A nanobody against the Bacillus lipoprotein YteS

The surface that this nanobody covers on YteS, a lipoprotein from Bacillus, is made mostly of helices, with adjoining loops and a little strand. It mixes nonpolar side chains with acidic and basic ones.

The target sequence is: MKKTVFLTAVMMLLTSCGKADSARTDVFIFSDASAEISGNIEKAAGKQHLSAKFFPASPEKLLVEIAAKEGDLYIVPEEMFKPFFDPEGLRPLGSHPGDGEPYTAAGSDGEKRVYAAVLNKGEKRLNGYTFQLNTDMAAFIPIYAKKTDEAMDLIEALRGQ

The starting nanobody is: QLQLVESGGGLVQPGGSLRLSCAASGFTFSKSYMAWVRQPHGKGLEYIATIYDDGVTKYYSDSVKGRFTISRDNAKNTLYLQMNSLKPEDTAMYYCARLGMYDIGNNDYKGQGTQVTVSS

The predicted pose of the binder on its target:
Amino acid sequence: MKKTVFLTAVMMLLTSCGKADSARTDVFIFSDASAEISGNIEKAAGKQHLSAKFFPASPEKLLVEIAAKEGDLYIVPEEMFKPFFDPEGLRPLGSHPGDGEPYTAAGSDGEKRVYAAVLNKGEKRLNGYTFQLNTDMAAFIPIYAKKTDEAMDLIEALRGQ
Amino acid sequence: QLQLVESGGGLVQPGGSLRLSCAASGFTFSKSYMAWVRQPHGKGLEYIATIYDDGVTKYYSDSVKGRFTISRDNAKNTLYLQMNSLKPEDTAMYYCARLGMYDIGNNDYKGQGTQVTVSS
Repeated sequence: MKKTVFLTAVMMLLTSCGKADSARTDVFIFSDASAEISGNIEKAAGKQHLSAKFFPASPEKLLVEIAAKEGDLYIVPEEMFKPFFDPEGLRPLGSHPGDGEPYTAAGSDGEKRVYAAVLNKGEKRLNGYTFQLNTDMAAFIPIYAKKTDEAMDLIEALRGQ
Repeated sequence: QLQLVESGGGLVQPGGSLRLSCAASGFTFSKSYMAWVRQPHGKGLEYIATIYDDGVTKYYSDSVKGRFTISRDNAKNTLYLQMNSLKPEDTAMYYCARLGMYDIGNNDYKGQGTQVTVSS
């Protein structure tokens, strides 16, 4: 049945979210990086009670995950993210925007807020591991995310580099 | 409310051409990134092309690069897809889309579609 097939696909996408520790934050990373580089990122995530899942840098895959309302934190190539940017679908980040900061919009209270952070290309450090971003990435928290405080902490740790 | 109406589909022989149009309303079209996606019968959605609000910055999937051209007319609130050198594997329902996070989550990001059939 079509509903069963859809649920099966969603359940397969939840395999990394089905870990015994339900407190883990689901981090979805869209990248065509090598397996060795992906492994370092995955190990770093595991040391922080995070569940990292890797996807091809594919707009089709991004669309599927958003439609399924999966994931707590997304990290995707910035140019791939731009057409998907929509403040109504994102949780605001806790910082006030600087002049000219991208991904800014006024909230319902009229306050300007940042809705996605740019992680610049280059070396990043997390939990004692080093990994490379081959391109500028956007980091964002969907409005449907469940582990938003943890996702916010991770964004702040990475964007400060 | 977002409204997207696709047109221009039809039956065409391999090697032929079609031009799709999408009339947009209910949002500020000239400030939106727009896309074409397609769905072959019985298969998932396939991303085809994106055009930025500047009308110049464009991205194409590998399957259509060099054959399809995305364009827009901000004065007419219209998105276009010029499809040349059509192949049977291009047979699909074609959708005009605005790929915002909120609209995708509410399944409200694309129009009703226009059918393109390339018969061998």

Residues are numbered sequentially along each chain, without an antibody numbering scheme. Every structure here is a prediction, and every outcome is computed from the predicted interface rather than measured.

At the start, the binder's third hypervariable loop lays Leu99, Met101, Tyr102 and Ile104 across a target patch that includes Leu63, Ile66, Phe84, Gly89, Leu90 and Phe140. Elsewhere, binder Tyr33 and Tyr52 meet the target stretch from Glu79 to Pro83, while framework residue Tyr47 rests on target Pro59 and Glu60. All mutations are in the binder, and each round is compared with the best design so far.

Round 1 makes M101L+G105I, and the modelled interaction gets stronger. Leu101 keeps the methionine's contacts with target Ile66, Leu90 and Phe140 and its main-chain hydrogen bond with Phe84, and now also packs against that phenylalanine. Where Gly105 only grazed the target, Ile105 reaches Gly89 and Tyr144, and its backbone bonds to Lys69. Binder Tyr47 loses its backbone hydrogen bond to target Glu60. Better nonpolar packing probably explains the gain, though neither mutation can be credited alone. Both are carried forward.

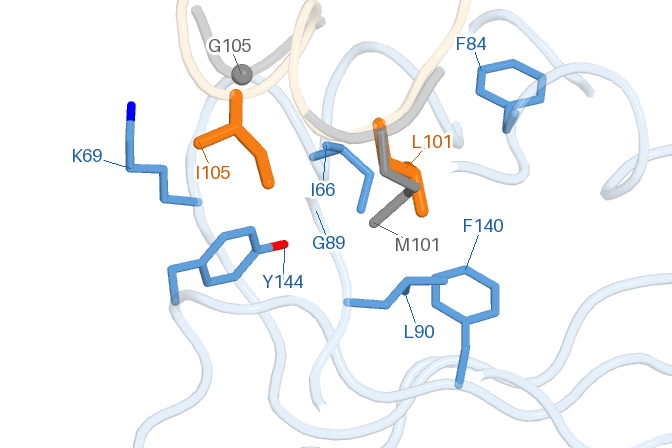
M101L+G105I, with old side chains in gray, new ones in orange and target residues, including Ile66, Lys69, Phe84 and Tyr144, in blue. Here and below, any dashes link polar atoms that lie close in one sampled model; the description keeps to bonds found in a majority of the models.

Round 2 tries L101N, which is predicted to diminish binding. The leucine sat among target Ile66, Phe84, Leu90 and Phe140, whereas asparagine packs only against Gly89. The nanobody shifts, and binder Tyr102 and Ile105 lose their backbone hydrogen bonds to the target. A polar amide is likely a poor match for so oily a pocket, and Leu101 stays.

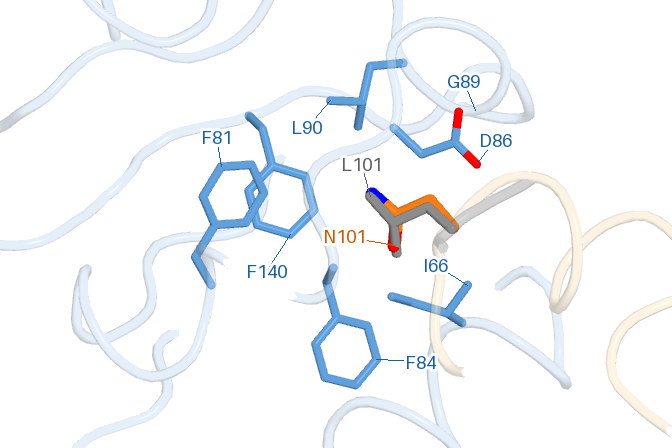
L101N among target Ile66, Phe84, Gly89, Leu90 and Phe140.

With L99I in round 3, computed binding goes down. Isoleucine keeps the leucine's contact with target Phe84 and adds Pro83, but nearby binder Leu101 loses its main-chain bond with Phe84 and its contact with Phe140. Isoleucine branches right beside the backbone, which may change how the loop sits and cost more than the new contacts return. Leu99 is retained.

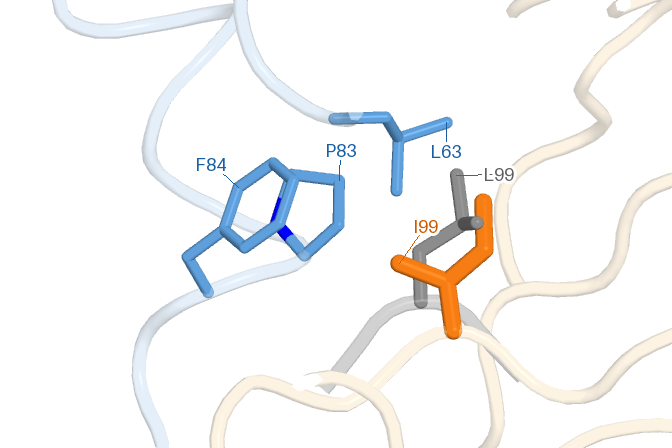
L99I beside target Leu63, Pro83 and Phe84.

Round 4, Y102L, leaves predicted binding about the same. Like the tyrosine, leucine lies against target Glu88 and Gly89 and bonds to Asp86 through its backbone. That bond needs no particular side chain, and the ring and hydroxyl appear to add little over leucine. With no gain, the design keeps Tyr102.

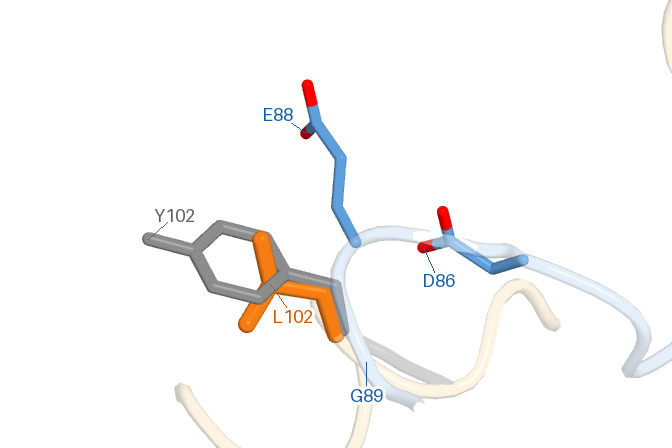
Y102L with target Asp86, Glu88 and Gly89.

In round 5, L99V is strongly disfavored by the calculation. Valine touches target Pro83 as well as the leucine's partner Phe84, but the binder settles in a different position. Valine shares isoleucine's early branch and is shorter, so the loop may have to move to bring it against the target. The mutation is dropped.

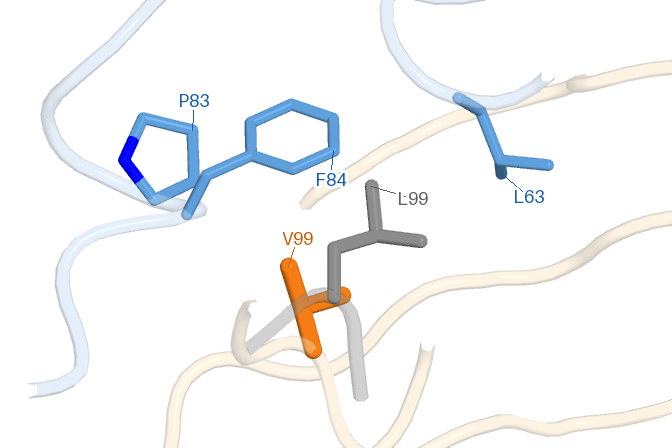
L99V near target Leu63, Pro83 and Phe84.

Round 6 introduces Y33H, and the modelled interaction is essentially unchanged. Tyr33, in the binder's first hypervariable loop, leans on target Lys82 and Pro83, while histidine keeps only Pro83. This suggests that a smaller aromatic ring against the proline is enough. Tyr33 remains.

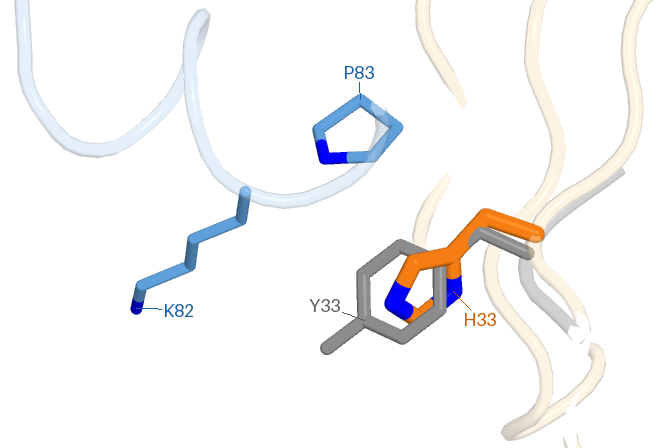
Y33H next to target Lys82 and Pro83.

Round 7 combines Y33L+D103S, and the pair is predicted to destabilize the complex. Leu33 makes only glancing contact with target Pro83, Phe84 and Phe85, in place of the tyrosine's packing on Lys82 and Pro83. Ser103 removes a negative charge close to target Asp86, which should in principle ease repulsion. Lost packing may outweigh any such relief, but this round cannot separate the two effects. Neither mutation is kept.

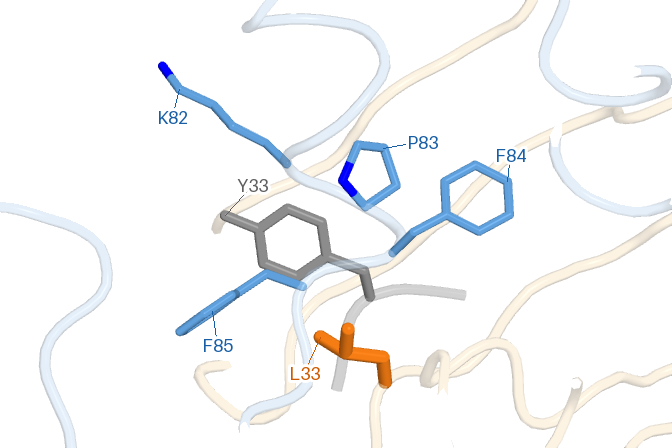
Y33L with target Lys82, Pro83, Phe84 and Phe85.

The mutation in round 8 is I105W, and the modelled interaction gets weaker. Tryptophan spreads over target Lys69, Ile143 and Tyr144, but the isoleucine's backbone hydrogen bond to Lys69 and its contact with Gly89 are gone. Making room for the bulky ring plausibly draws the backbone away from its partner. Ile105 stays.

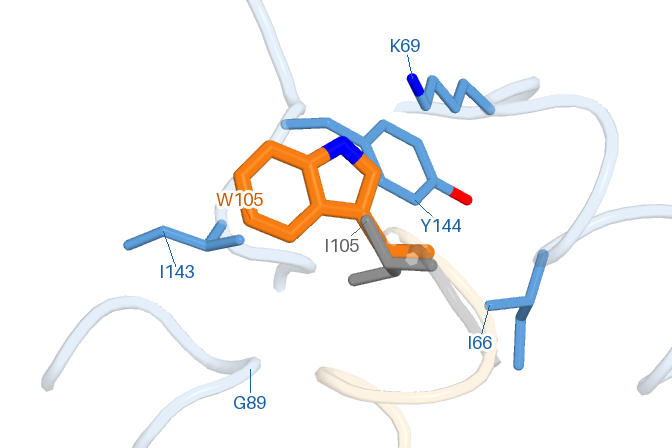
I105W alongside target Lys69, Gly89, Ile143 and Tyr144.

Round 9 tests Y33L alone, and computed binding falls. Leucine touches target Pro83 and Phe84 and gives up Lys82. Histidine also gave up Lys82 at no evident cost, so the likelier cause is the missing aromatic ring, whose flat face is well suited to packing against proline. The tyrosine is retained.

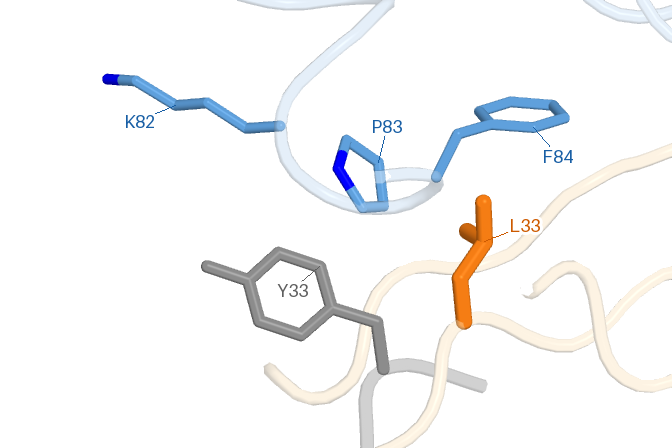
Y33L beside target Lys82, Pro83 and Phe84.

In round 10, the calculation disfavors G100N+I104M. Asn100 packs against target Asp86, which the glycine only brushed. Met104 holds on to target Leu63 alone, where isoleucine also reached Ile66, Ala67 and Phe84, and the nanobody moves on the surface. The cause could be that lost packing, or a loop shape that needs glycine's flexibility. Both mutations are set aside.

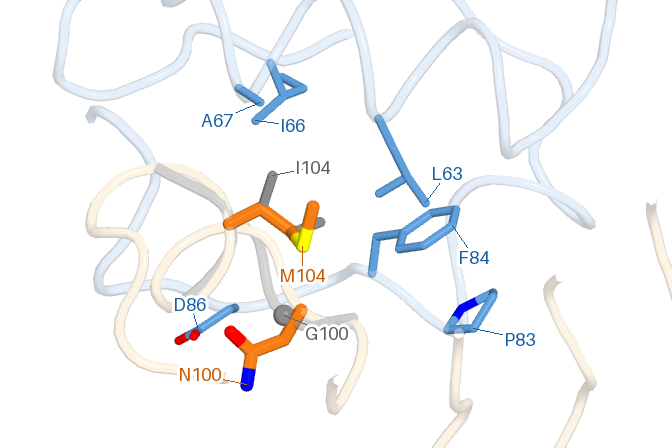
G100N+I104M with target Leu63, Ile66, Ala67, Phe84 and Asp86.

Round 11 makes I104S, and computed binding drops sharply. Ile104 bridged target Leu63, Ile66 and Ala67 on one helix and Phe84 on another. With serine the binder cannot be placed reliably, so there are no new contacts to read. A small polar side chain presumably cannot cover this nonpolar patch, and Ile104 stays.

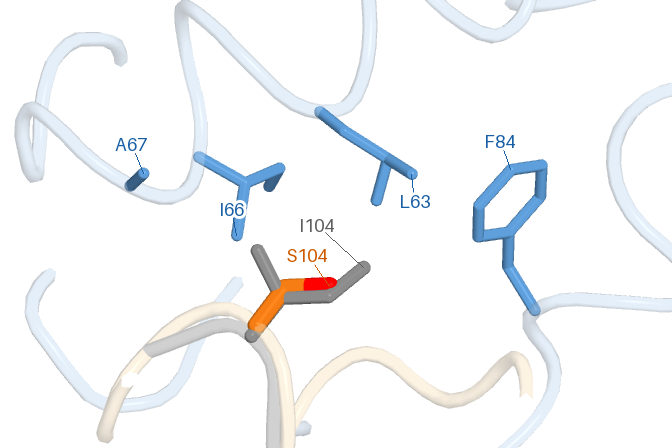
I104S and target Leu63, Ile66, Ala67 and Phe84.

Round 12 brings Y33L+N107G, which is predicted to diminish binding. Leu33 again trades target Lys82 for Phe84 while staying on Pro83. Binder position 107 has no consistent contact with the target as either residue. The result resembles that of Y33L alone, so the lost ring may suffice to explain it, despite a new contact between binder Leu99 and target Leu63. The pair is not kept.

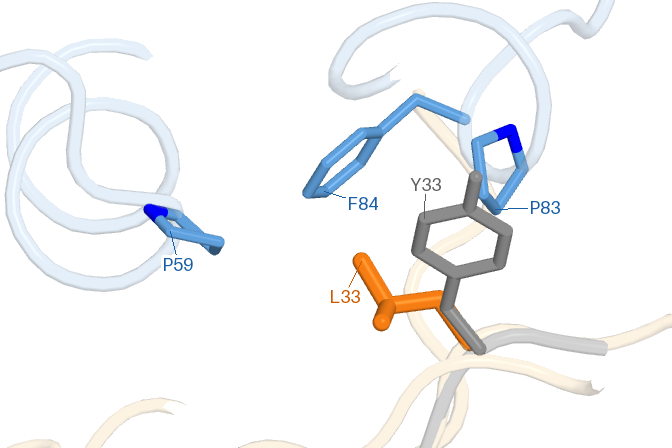
Y33L near target Pro59, Pro83 and Phe84, with the old binder laid onto the new pose.

In round 13, Y52N is predicted to boost binding. Tyr52, in the binder's second hypervariable loop, hydrogen-bonded to target Glu79 and lay against Lys82 and Pro83, whereas asparagine makes no lasting contact. The backbone of binder Tyr47 regains its bond to target Glu60, but that also happens in rounds 4 and 7 without an overall gain. The contacts therefore do not explain this result well. Asn52 joins Leu101 and Ile105 in the best design so far.

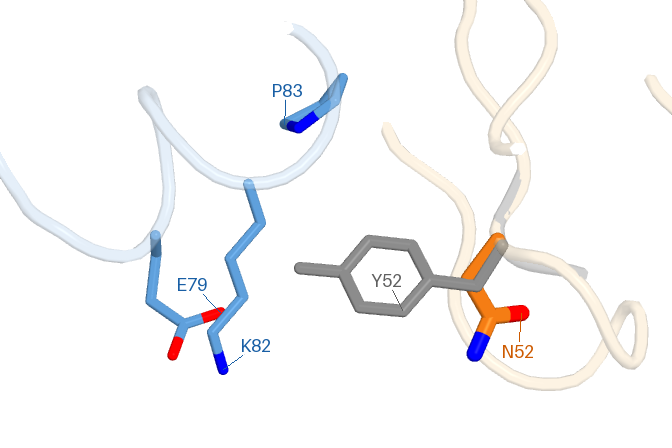
Y52N with target Glu79, Lys82 and Pro83.

Round 14 tries L99Y, and the modelled interaction gets much weaker. Tyrosine still meets target Phe84, and a couple of contacts form elsewhere. However, binder Tyr33 leaves target Lys82, binder Tyr109 leaves target Leu63, and the backbone bond from binder Tyr47 to target Glu60 breaks. The larger side chain may be unsettling the fit across the interface. Leu99 remains.

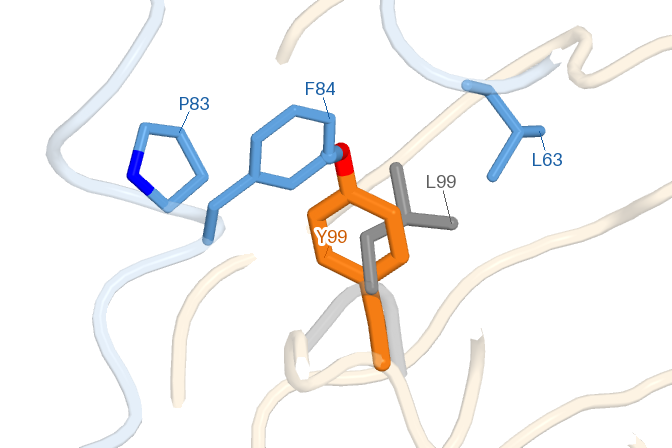
L99Y beside target Leu63, Pro83 and Phe84.

Y102R+I104L, in round 15, is predicted to destabilize the complex severely. No dependable binding arrangement emerges to replace the one in which Tyr102 lay on target Glu88, Gly89 and Ile143 and Ile104 covered its nonpolar patch. Arginine might seem suited to the acidic residues nearby, and leucine is a close relative of isoleucine. The serine result makes position 104 a suspect, but either mutation could be responsible, and both are discarded.

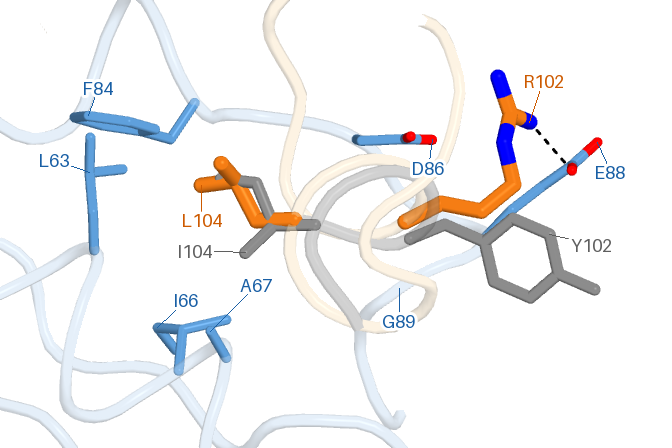
Y102R+I104L and target Leu63, Ile66, Phe84, Asp86 and Glu88.

Round 16 makes L101I, and computed binding goes up. Isoleucine preserves the leucine's contacts with target Ile66, Phe84, Leu90 and Phe140, keeps the main-chain bond with Phe84, and adds Gly89. Since the two residues are the same size, the gain probably comes from shape: the early branch that is disfavored at binder position 99 seems to fit this pocket. Ile101 is carried forward.

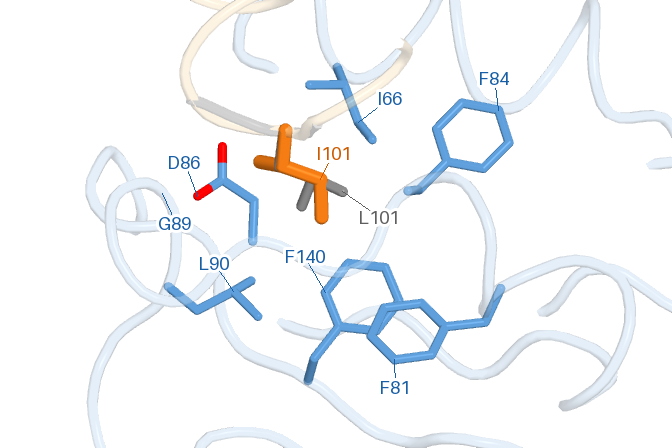
L101I among target Ile66, Phe84, Gly89, Leu90 and Phe140.

Round 17 applies L99Y to the design that now carries Ile101, and the calculation strongly disfavors it. Tyrosine reaches target Leu63 in addition to Phe84, but binder Tyr33 loses target Lys82 and binder Tyr47 loses its packing on target Pro59 and Glu60. As in round 14, extra bulk here seems to disturb contacts elsewhere. Leu99 is kept.

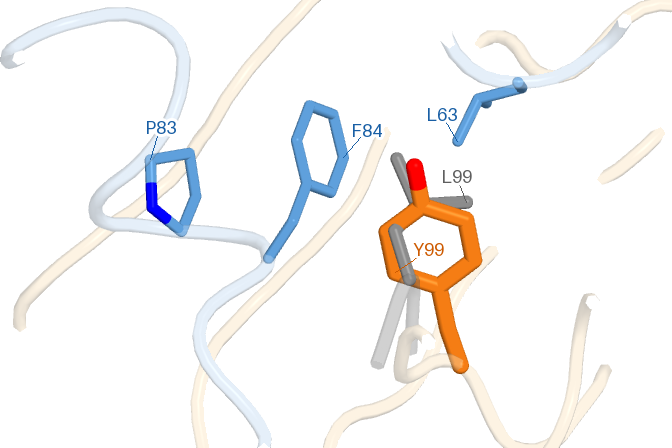
L99Y with target Leu63, Pro83 and Phe84.

The best design overall comes from round 16 and differs from the start by Y52N+M101I+G105I. Its predicted binding is far stronger than that of the starting nanobody, and its interface is modelled with confidence.

Its sequence is: QLQLVESGGGLVQPGGSLRLSCAASGFTFSKSYMAWVRQPHGKGLEYIATINDDGVTKYYSDSVKGRFTISRDNAKNTLYLQMNSLKPEDTAMYYCARLGIYDIINNDYKGQGTQVTVSS

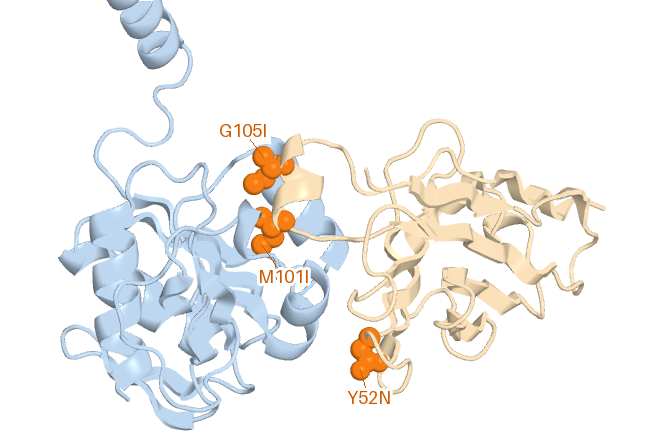
The whole final complex, with the target in pale blue, the binder in pale orange and the side chains that differ from the start as orange spheres.

Against YteS, the predictions favor a binder loop that sets medium-sized aliphatic side chains around target Phe84 and Ile66, each with a particular shape. Binder position 99 does best with leucine. Position 101 does best with isoleucine, ahead of leucine, in the pocket that target Leu90 and Phe140 help to line. Isoleucine is also the favored choice at 104, between the target helices, and at 105, beside target Ile143 and Tyr144, although its gain over glycine there is never isolated. The favored loop also makes three hydrogen bonds through its backbone, from binder positions 101, 102 and 105 to target Phe84, Asp86 and Lys69 respectively.

Around that core, the calculation prefers an aromatic ring, tyrosine or histidine, at binder position 33 against target Pro83. It accepts tyrosine or leucine at 102, and favors asparagine over tyrosine at 52 for reasons that remain unclear. Binder Tyr47, Thr50 and Tyr109 supply further contacts but are never varied. Binder Asp103 still sits close to target Asp86, and removing that charge is untested as a single mutation.

The predictions argue against polar side chains at binder positions 101 and 104, isoleucine, valine or tyrosine at 99, tryptophan at 105, and leucine at 33. A side chain that touches more of the target is not favored for that reason alone, especially when the nanobody shifts or loses backbone hydrogen bonds to accommodate it.